# Side-chain replacements in an antibody Fv against formate dehydrogenase

The target is formate dehydrogenase from an Actinomycetes bacterium, possibly a single domain of it: MDISILTRMAGDIEKNIPVHEETYLRISEHLVKFWTPKMRSDFYQHVTSNRNDFSETLNKVVDELHAKANA

The starting Fv, numbered sequentially along each chain, is: VH: EVTLKESGPALVKPTQTLTLTCTFSGFSLSDDYGWVGWIRQPPGKALEWLANIDFDDDKYYNPSLKNRLTISKDTSKNQVVLTMTNMDPVDTATYYCARFEGMAYEVWGQGTMVTVSS VL: DIQMTQSPSSLSASVGDRVTITCLASEDVFYPLAWYQQKPGKAPKLLIYATDQLESGVPSRFSGSGSGTDYTLTISSLQPEDFATYYCQQNDDLLSTFGGGTKVEIK

Predicted complex (target, then binder):
Amino acid sequence: MDISILTRMAGDIEKNIPVHEETYLRISEHLVKFWTPKMRSDFYQHVTSNRNDFSETLNKVVDELHAKANA
Amino acid sequence: EVTLKESGPALVKPTQTLTLTCTFSGFSLSDDYGWVGWIRQPPGKALEWLANIDFDDDKYYNPSLKNRLTISKDTSKNQVVLTMTNMDPVDTATYYCARFEGMAYEVWGQGTMVTVSS
Amino acid sequence: DIQMTQSPSSLSASVGDRVTITCLASEDVFYPLAWYQQKPGKAPKLLIYATDQLESGVPSRFSGSGSGTDYTLTISSLQPEDFATYYCQQNDDLLSTFGGGTKVEIK
Repeated sequence: MDISILTRMAGDIEKNIPVHEETYLRISEHLVKFWTPKMRSDFYQHVTSNRNDFSETLNKVVDELHAKANA
Repeated sequence: EVTLKESGPALVKPTQTLTLTCTFSGFSLSDDYGWVGWIRQPPGKALEWLANIDFDDDKYYNPSLKNRLTISKDTSKNQVVLTMTNMDPVDTATYYCARFEGMAYEVWGQGTMVTVSS
Repeated sequence: DIQMTQSPSSLSASVGDRVTITCLASEDVFYPLAWYQQKPGKAPKLLIYATDQLESGVPSRFSGSGSGTDYTLTISSLQPEDFATYYCQQNDDLLSTFGGGTKVEIK
């Protein structure tokens, strides 16, 4: 799947979930259920290569996805 | 190639319990992603989602039917089973199983027609 | 849970017409929407996922758009093989909801 689509989807999910200190955990749990391992891996690589272009929340999301994949 | 096929009785009497089996190939429900769902369609009417079971063995049910539905899987047989209690003529429908892959139900079985009559 | 109201319930159109089908959600949908085509006697076929992404093999005359509560499927130039019923579908907290369907008939 095109990385621009994954980036837009993650931004839309963040925009529509109520703001909370642990919003990144709720987003990451959602992505584990709805995104394939490849989609999650591709998004992790893209965000970690471009961290300044993404929100603090989305940076935490990809770090959480990576931690879950390696647990 | 991913495929799914529904099987079960074509005719059920009112009050009986329906048991449907979805047999699939080309994927496994023991990986760390995805689920199989059941969707029904009464003749000439809209699609209605019934239940999902995912790779983590989490189960989700249509709230209006949850007291009548049970979903389970046997990953060694590549099967998902749906049980629906207290069948009524209004439950006459084609029943589909489908694989949810990422964003949508990407692959569907051909469906099986279930008729509920006395 | 989210209700999907699909309109119109049916329409008649000619080959070459532009067709627009609308789905309204009862509250904002945060997971991208899907569209399915179903021909008589057949299982539904995925057309569009992620609100606006064409599934492999789907002709470019199909397009999806929308956000929040308002979503549309557009067929830019209706073809004879597009005679079918169309359904939108969303997932809210892992619960699926389909729209009521739109039957497209040829005039």

Every gain, loss or lack of change described here, like every structure, is a computational estimate rather than a measurement.

## Light N91S

The first trial shortens light Asn91, which rests against target Phe34 from CDR-L3, to serine. With this replacement, affinity is predicted to increase, and the variant becomes the working design. Ser91 still touches Phe34, and the backbone of light Val29 gains a hydrogen bond to target Asn16. The benefit may therefore be indirect, arising from how the neighboring loop settles.

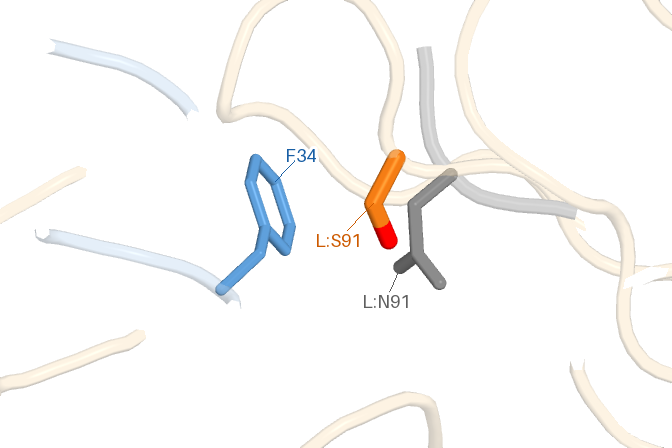
Light N91S beside target Phe34, with the old side chain gray, the new one orange and target residues blue. Here and below, any dashes link polar atoms that lie close in one sampled model; the text counts only contacts that most of the models share.

## Light Q53K

Light Gln53 in CDR-L2 lies against target Ile5. Introducing lysine lowers predicted affinity sharply, so glutamine stays. No reliable pose emerges. A neutral polar side chain may suit this site, and a positive charge could also be repelled by nearby target Arg8.

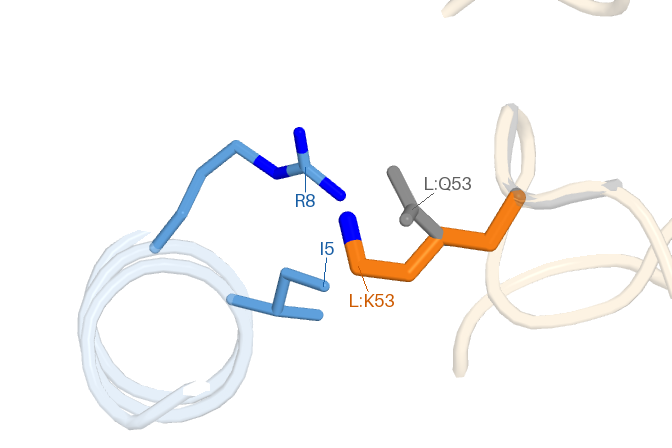
Light Q53K laid onto the earlier design's pose, near target Ile5 and Arg8.

## Heavy Y33N

Heavy Tyr33 in CDR-H1 covers target Lys33 through Pro37 and hydrogen bonds to the target backbone at Lys33, Phe34 and Trp35. In this binder, Y33N reduces modelled binding and is set aside. The variant cannot be placed with confidence, but asparagine is plausibly too short to cover this stretch as a ring does.

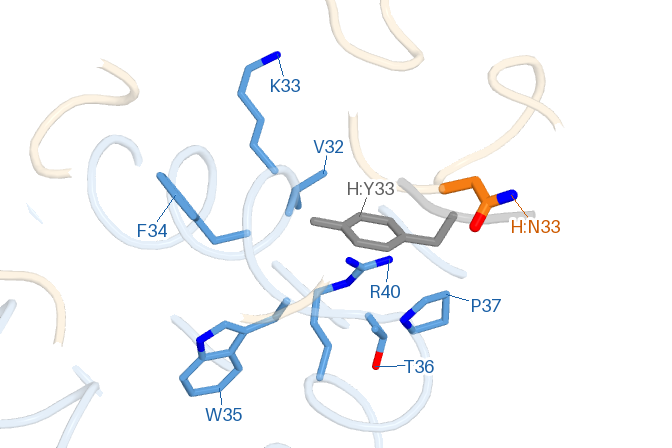
Heavy Y33N with target Val32 through Pro37 and Arg40.

## Heavy G102Y

Heavy Gly102 in CDR-H3 only grazes target Phe34, Trp35, Thr36 and Met39. In the G102Y variant, predicted recognition is far poorer, and glycine is retained. The bound geometry is uncertain; one inference is that the loop passes too close to the target to admit a ring.

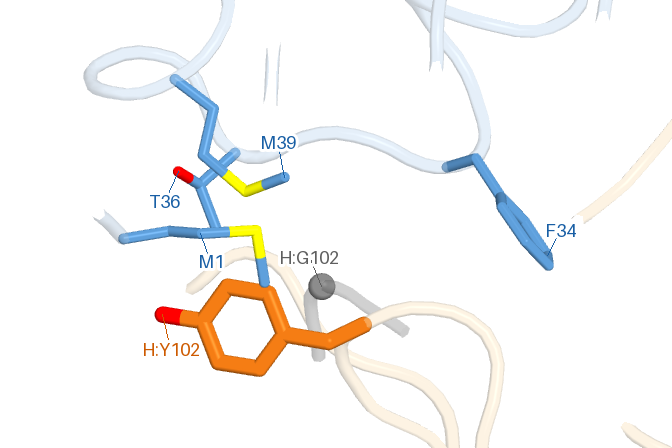
Heavy G102Y among target Met1, Phe34, Thr36 and Met39.

## Heavy W35D

Heavy Trp35 in CDR-H1 presses against target Lys33 and Phe34. The computed effect of W35D on binding is strongly detrimental, and the working design stands. No dependable complex is obtained. Aspartate probably removes a broad nonpolar surface and leaves a charge that is costly to bury beside Phe34.

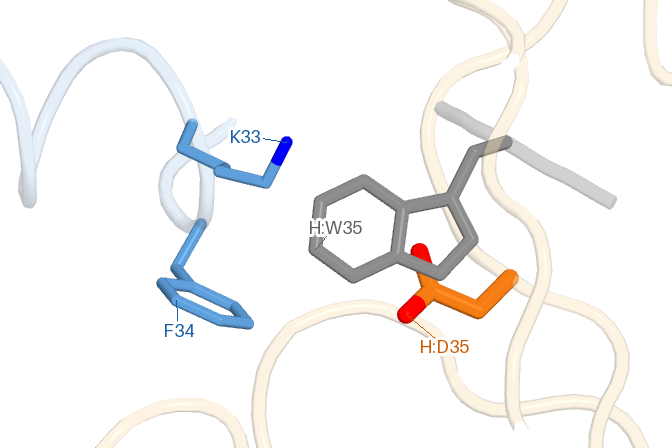
Heavy W35D beside target Lys33 and Phe34.

## Heavy G102W

This trial puts tryptophan at heavy Gly102, which skims target Phe34 through Thr36 and Met39. With G102W, affinity is expected to fall steeply, so glycine again remains. The pose is unresolved, but the agreement with tyrosine suggests that faint contact need not mean there is room to fill.

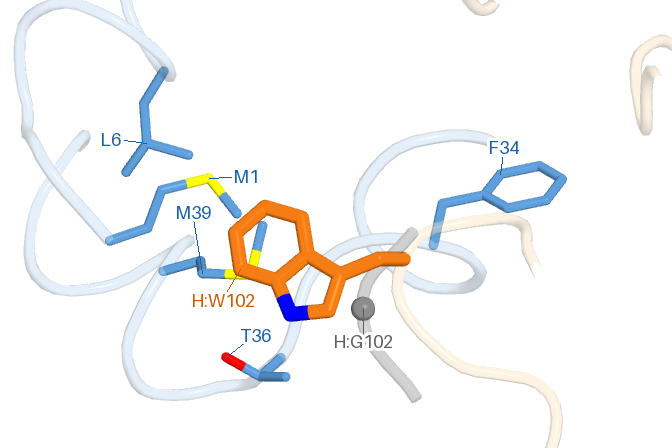
Heavy G102W laid onto the earlier design's pose, with target Met1, Leu6, Phe34, Thr36 and Met39.

## Heavy W35S, heavy F100L and light D92L

Heavy Trp35 contacts target Lys33 and Phe34, heavy Phe100 in CDR-H3 also meets Phe34, and light Asp92 in CDR-L3 brushes target His30. Introducing serine, leucine and leucine, respectively, lowers predicted affinity, and none is kept. There is no trustworthy pose. Lost aromatic packing around Phe34 is a reasonable explanation, although the replacements cannot be judged separately.

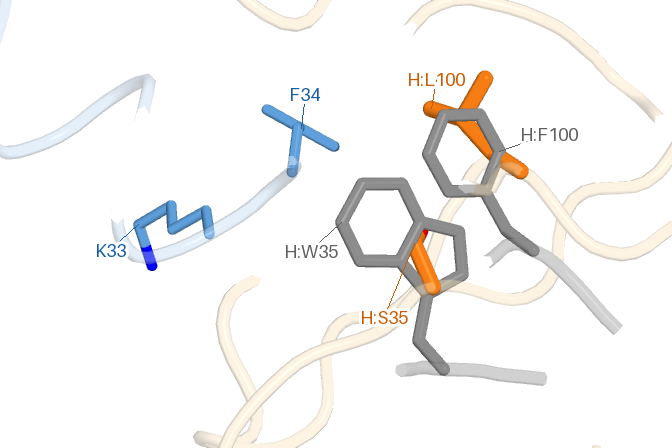
Heavy W35S and F100L with target Lys33 and Phe34.

## Light S91Y

Light Ser91, adopted earlier, touches target Phe34. In this binder, S91Y leaves modelled binding about the same, and serine stays. Tyrosine also meets Phe34, while heavy Tyr33 loses its packing against target Lys33 and its hydrogen bonds to the target backbone at Lys33 and Trp35. Since a large residue is tolerated, smallness alone seems not to explain serine's advantage over asparagine.

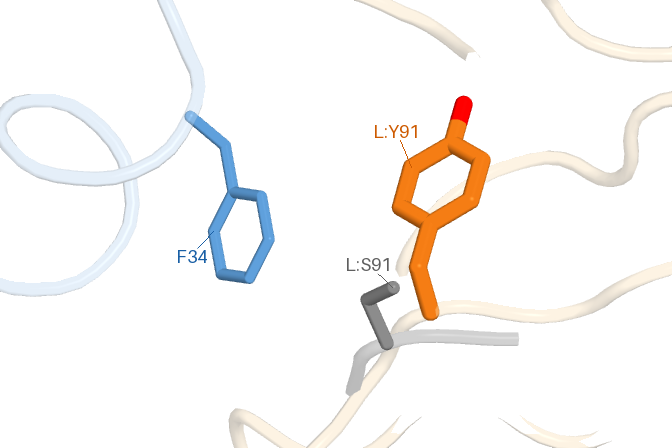
Light S91Y beside target Phe34.

## Heavy M103Y

Heavy Met103 in CDR-H3 sits among target Met1, Met9 and Met39. In the M103Y variant, predicted recognition is essentially intact, and methionine is retained. Tyrosine contacts target Met9, His30, Phe34 and Trp35, hydrogen bonding to His30 and Trp35. Elsewhere, heavy Trp35 gains a hydrogen bond to the target backbone and heavy Glu101 reaches target Thr36, but heavy Tyr33 loses its bond to target Trp35 and light Phe30 leaves target Ile13 and His30. These changes may cancel.

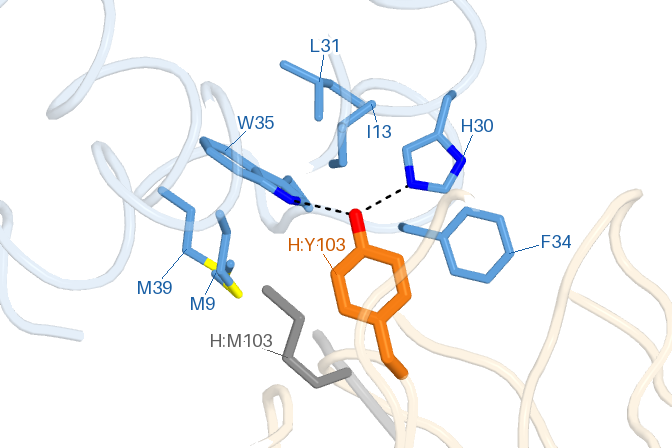
Heavy M103Y with target residues including Met9, His30, Phe34, Trp35 and Met39.

## Heavy M103G

Glycine at heavy Met103 removes the side chain that reaches target Met1, Met9 and Met39. The predicted effect on binding is severely detrimental, and the replacement is discarded. No clear pose results. Taken with tyrosine, this suggests that the site needs hydrophobic bulk but accepts different shapes.

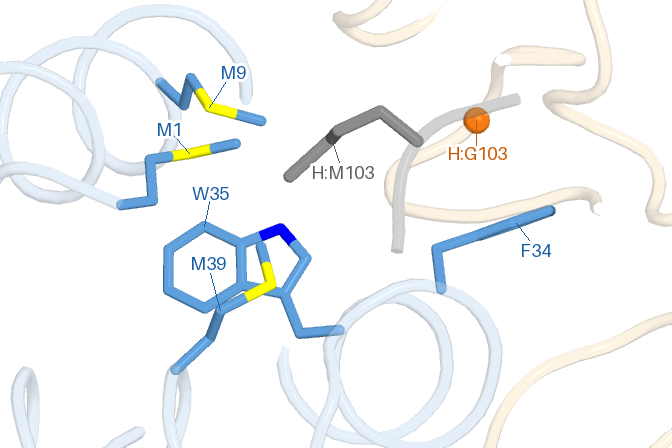
Heavy M103G with target Met1, Met9, Phe34, Trp35 and Met39.

## Heavy W35D, light D92S and light L94G

Heavy Trp35 and light Leu94 in CDR-L3 both contact target Lys33 and Phe34; Leu94 also meets target His30, which light Asp92 grazes. With W35D, D92S and L94G together, affinity is predicted to drop greatly, and all are rejected. The new contacts are uncertain. W35D is already very damaging alone, so the trial says little about the light-chain replacements.

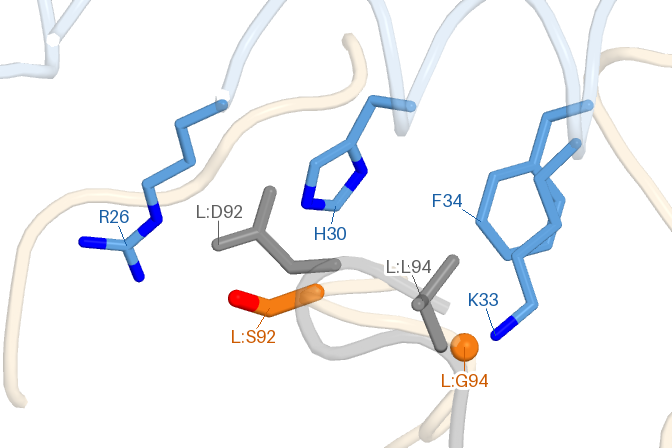
Light L94G and D92S with target Arg26, His30, Lys33 and Phe34.

## Light Q53F

Here phenylalanine replaces light Gln53, next to target Ile5. Introducing it lowers computed affinity, and glutamine remains. The model does not settle on a pose. The penalty is milder than with lysine, consistent with a site that prefers glutamine's shape or polarity and is further disturbed by positive charge.

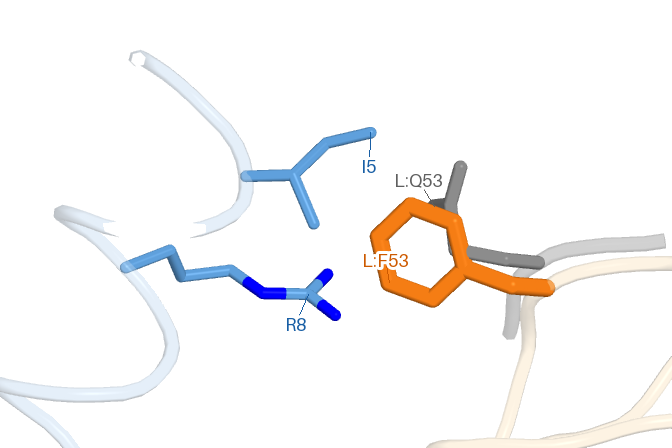
Light Q53F near target Ile5 and Arg8.

## Heavy W35E

Glutamate now replaces heavy Trp35 against target Lys33 and Phe34. In this binder, W35E greatly reduces predicted binding and is not adopted. No convincing pose is found. As with aspartate, the chance of pairing with Lys33 apparently cannot make up for the missing indole.

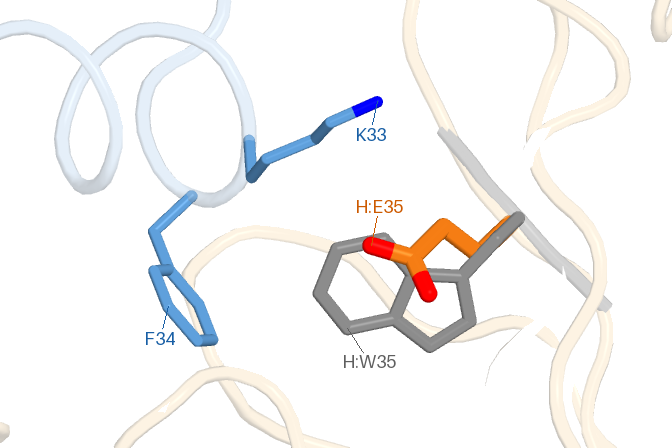
Heavy W35E laid onto the earlier design's pose, beside target Lys33 and Phe34.

## Light F30I

Light Phe30 in CDR-L1 touches target Ile13, Asn16, Ile17 and His30. In the F30I variant, modelled recognition is about unchanged, and the working design keeps phenylalanine. Isoleucine contacts only Ile17, which suggests that the ring's wider reach adds little.

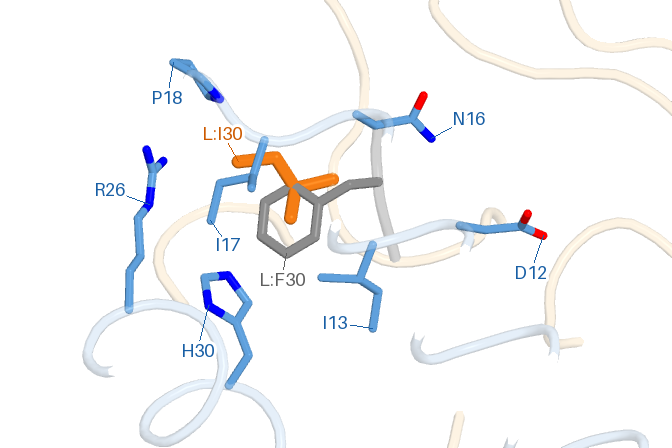
Light F30I with target residues including Ile13, Asn16, Ile17 and His30.

## Light F30S, Y31W and D52Q

Light Phe30 spans target Ile13, Asn16, Ile17 and His30, adjacent light Tyr31 meets target Ile13 and Phe34, and light Asp52 in CDR-L2 forms a salt bridge with target Arg8. The computed effect of F30S, Y31W and D52Q on binding is detrimental, and none is carried forward. Without a reliable pose, lost hydrophobic contact, crowding and lost charge pairing all remain possible causes.

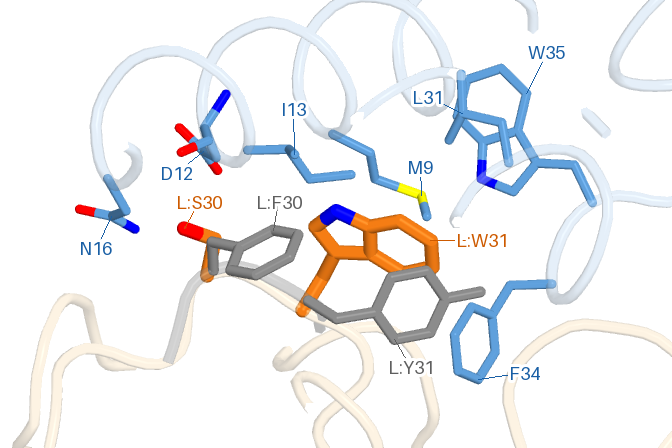
Light F30S and Y31W laid onto the earlier design's pose, with target residues including Met9, Ile13, Asn16 and Phe34.

## Heavy F100G, light Y31T and light L94F

Heavy Phe100, light Tyr31 and light Leu94 all border target Phe34; Tyr31 also touches target Ile13, and Leu94 target His30 and Lys33. With F100G, Y31T and L94F, affinity is expected to stay roughly level, and the working design stands.

Gly100 makes no stable contact, Thr31 meets His30, and Phe94 spreads across target Glu29, His30, Lys33 and Phe34. Heavy Met103 loses target Met39, and light Val29 its hydrogen bond to target Asn16. The ring at light 94 may offset these losses, or the removed rings may contribute little.

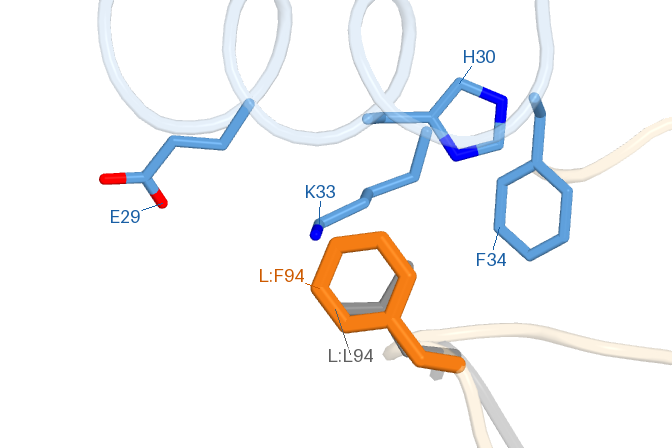
Light L94F with target Glu29, His30, Lys33 and Phe34.

## Light D28Q

Light Asp28 in CDR-L1 has no persistent contact with the target. Introducing glutamine raises predicted affinity, and D28Q joins N91S in the working design. Gln28 lies against target Asn16 and hydrogen bonds to its side chain and backbone, probably helped by greater length and an amide that can donate hydrogen bonds.

Around target Lys33, heavy Asp56 gains a salt bridge and heavy Trp35 a hydrogen bond to the backbone. Heavy Tyr33 gives up its contacts with that lysine and its bond to the backbone of target Trp35.

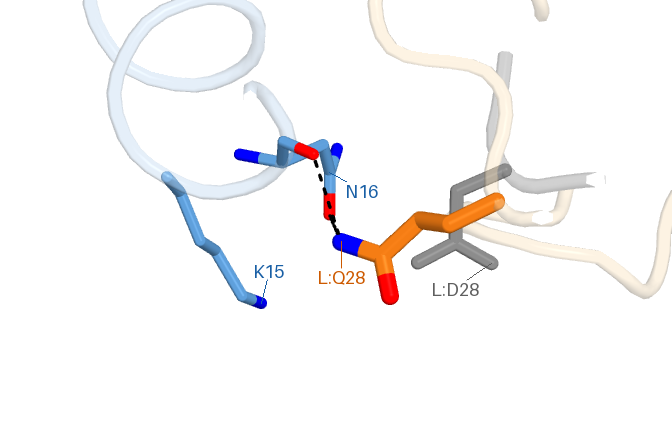
Light D28Q beside target Lys15 and Asn16.

## Heavy Y33H, light Y49W and light D52W

Heavy Tyr33 now covers target Phe34 through Pro37 and hydrogen bonds to the Phe34 backbone. Light Tyr49, in the framework, touches target Met1, and light Asp52 pairs with target Arg8. In the variant carrying Y33H, Y49W and D52W, predicted recognition is far better, and all are adopted.

His33 hydrogen bonds to the target backbone at Val32, Lys33 and Trp35 while lying against Lys33 and Trp35 through Pro37, although heavy Trp35 loses its bond to Lys33. Trp49 reaches target Ile5 as well as Met1, and Trp52 exchanges the salt bridge for packing against target Ile5, Arg8 and Met9. Broader burial of this helix and new backbone bonding may both help, but no replacement is tested alone.

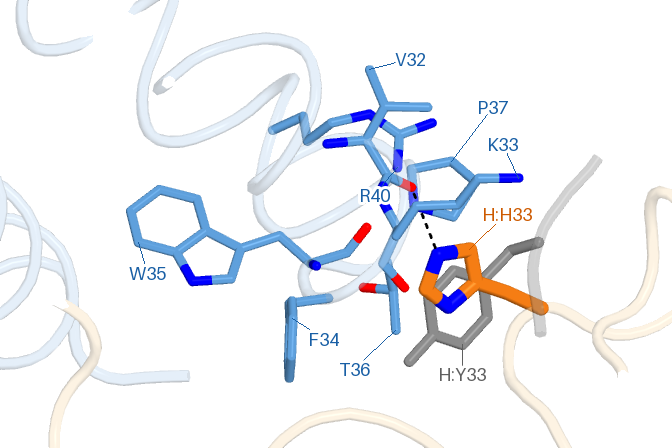
Heavy Y33H with target Val32 through Pro37 and Arg40.

## The final design and the target's preferences

The best design combines heavy Y33H with light D28Q, Y49W, D52W and N91S, and is predicted to bind far better than the starting Fv.

Its sequence is: VH: EVTLKESGPALVKPTQTLTLTCTFSGFSLSDDHGWVGWIRQPPGKALEWLANIDFDDDKYYNPSLKNRLTISKDTSKNQVVLTMTNMDPVDTATYYCARFEGMAYEVWGQGTMVTVSS VL: DIQMTQSPSSLSASVGDRVTITCLASEQVFYPLAWYQQKPGKAPKLLIWATWQLESGVPSRFSGSGSGTDYTLTISSLQPEDFATYYCQQSDDLLSTFGGGTKVEIK

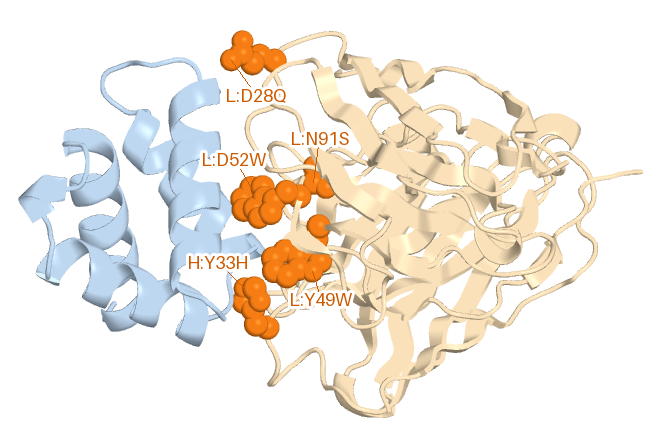
The whole final complex, with the target pale blue, the binder pale orange and side chains that differ from the start as orange spheres.

The predictions favor a binder that surrounds target Lys33 and Phe34. On the heavy chain, this means tryptophan at 35, a ring capable of hydrogen bonding at 33, glycine at 102, and a substantial, largely hydrophobic residue such as methionine or tyrosine at 103. Heavy Asp54, Asp56 and Asp58 pair with the lysine in the final model, although no trial tests them.

On the light chain, the predictions favor glutamine at 28 to engage target Asn16, glutamine at 53, and serine or tyrosine over asparagine at 91. Tryptophans at 49 and 52, covering target Met1, Ile5, Arg8 and Met9, are favored in combination with heavy His33. Light 30 accepts either phenylalanine or isoleucine, and light 31, light 94 and heavy 100 tolerate at least one joint change.

The replacements to avoid, on these estimates, are acids at heavy 35, large rings at heavy 102, asparagine at heavy 33, glycine at heavy 103, and lysine or phenylalanine at light 53.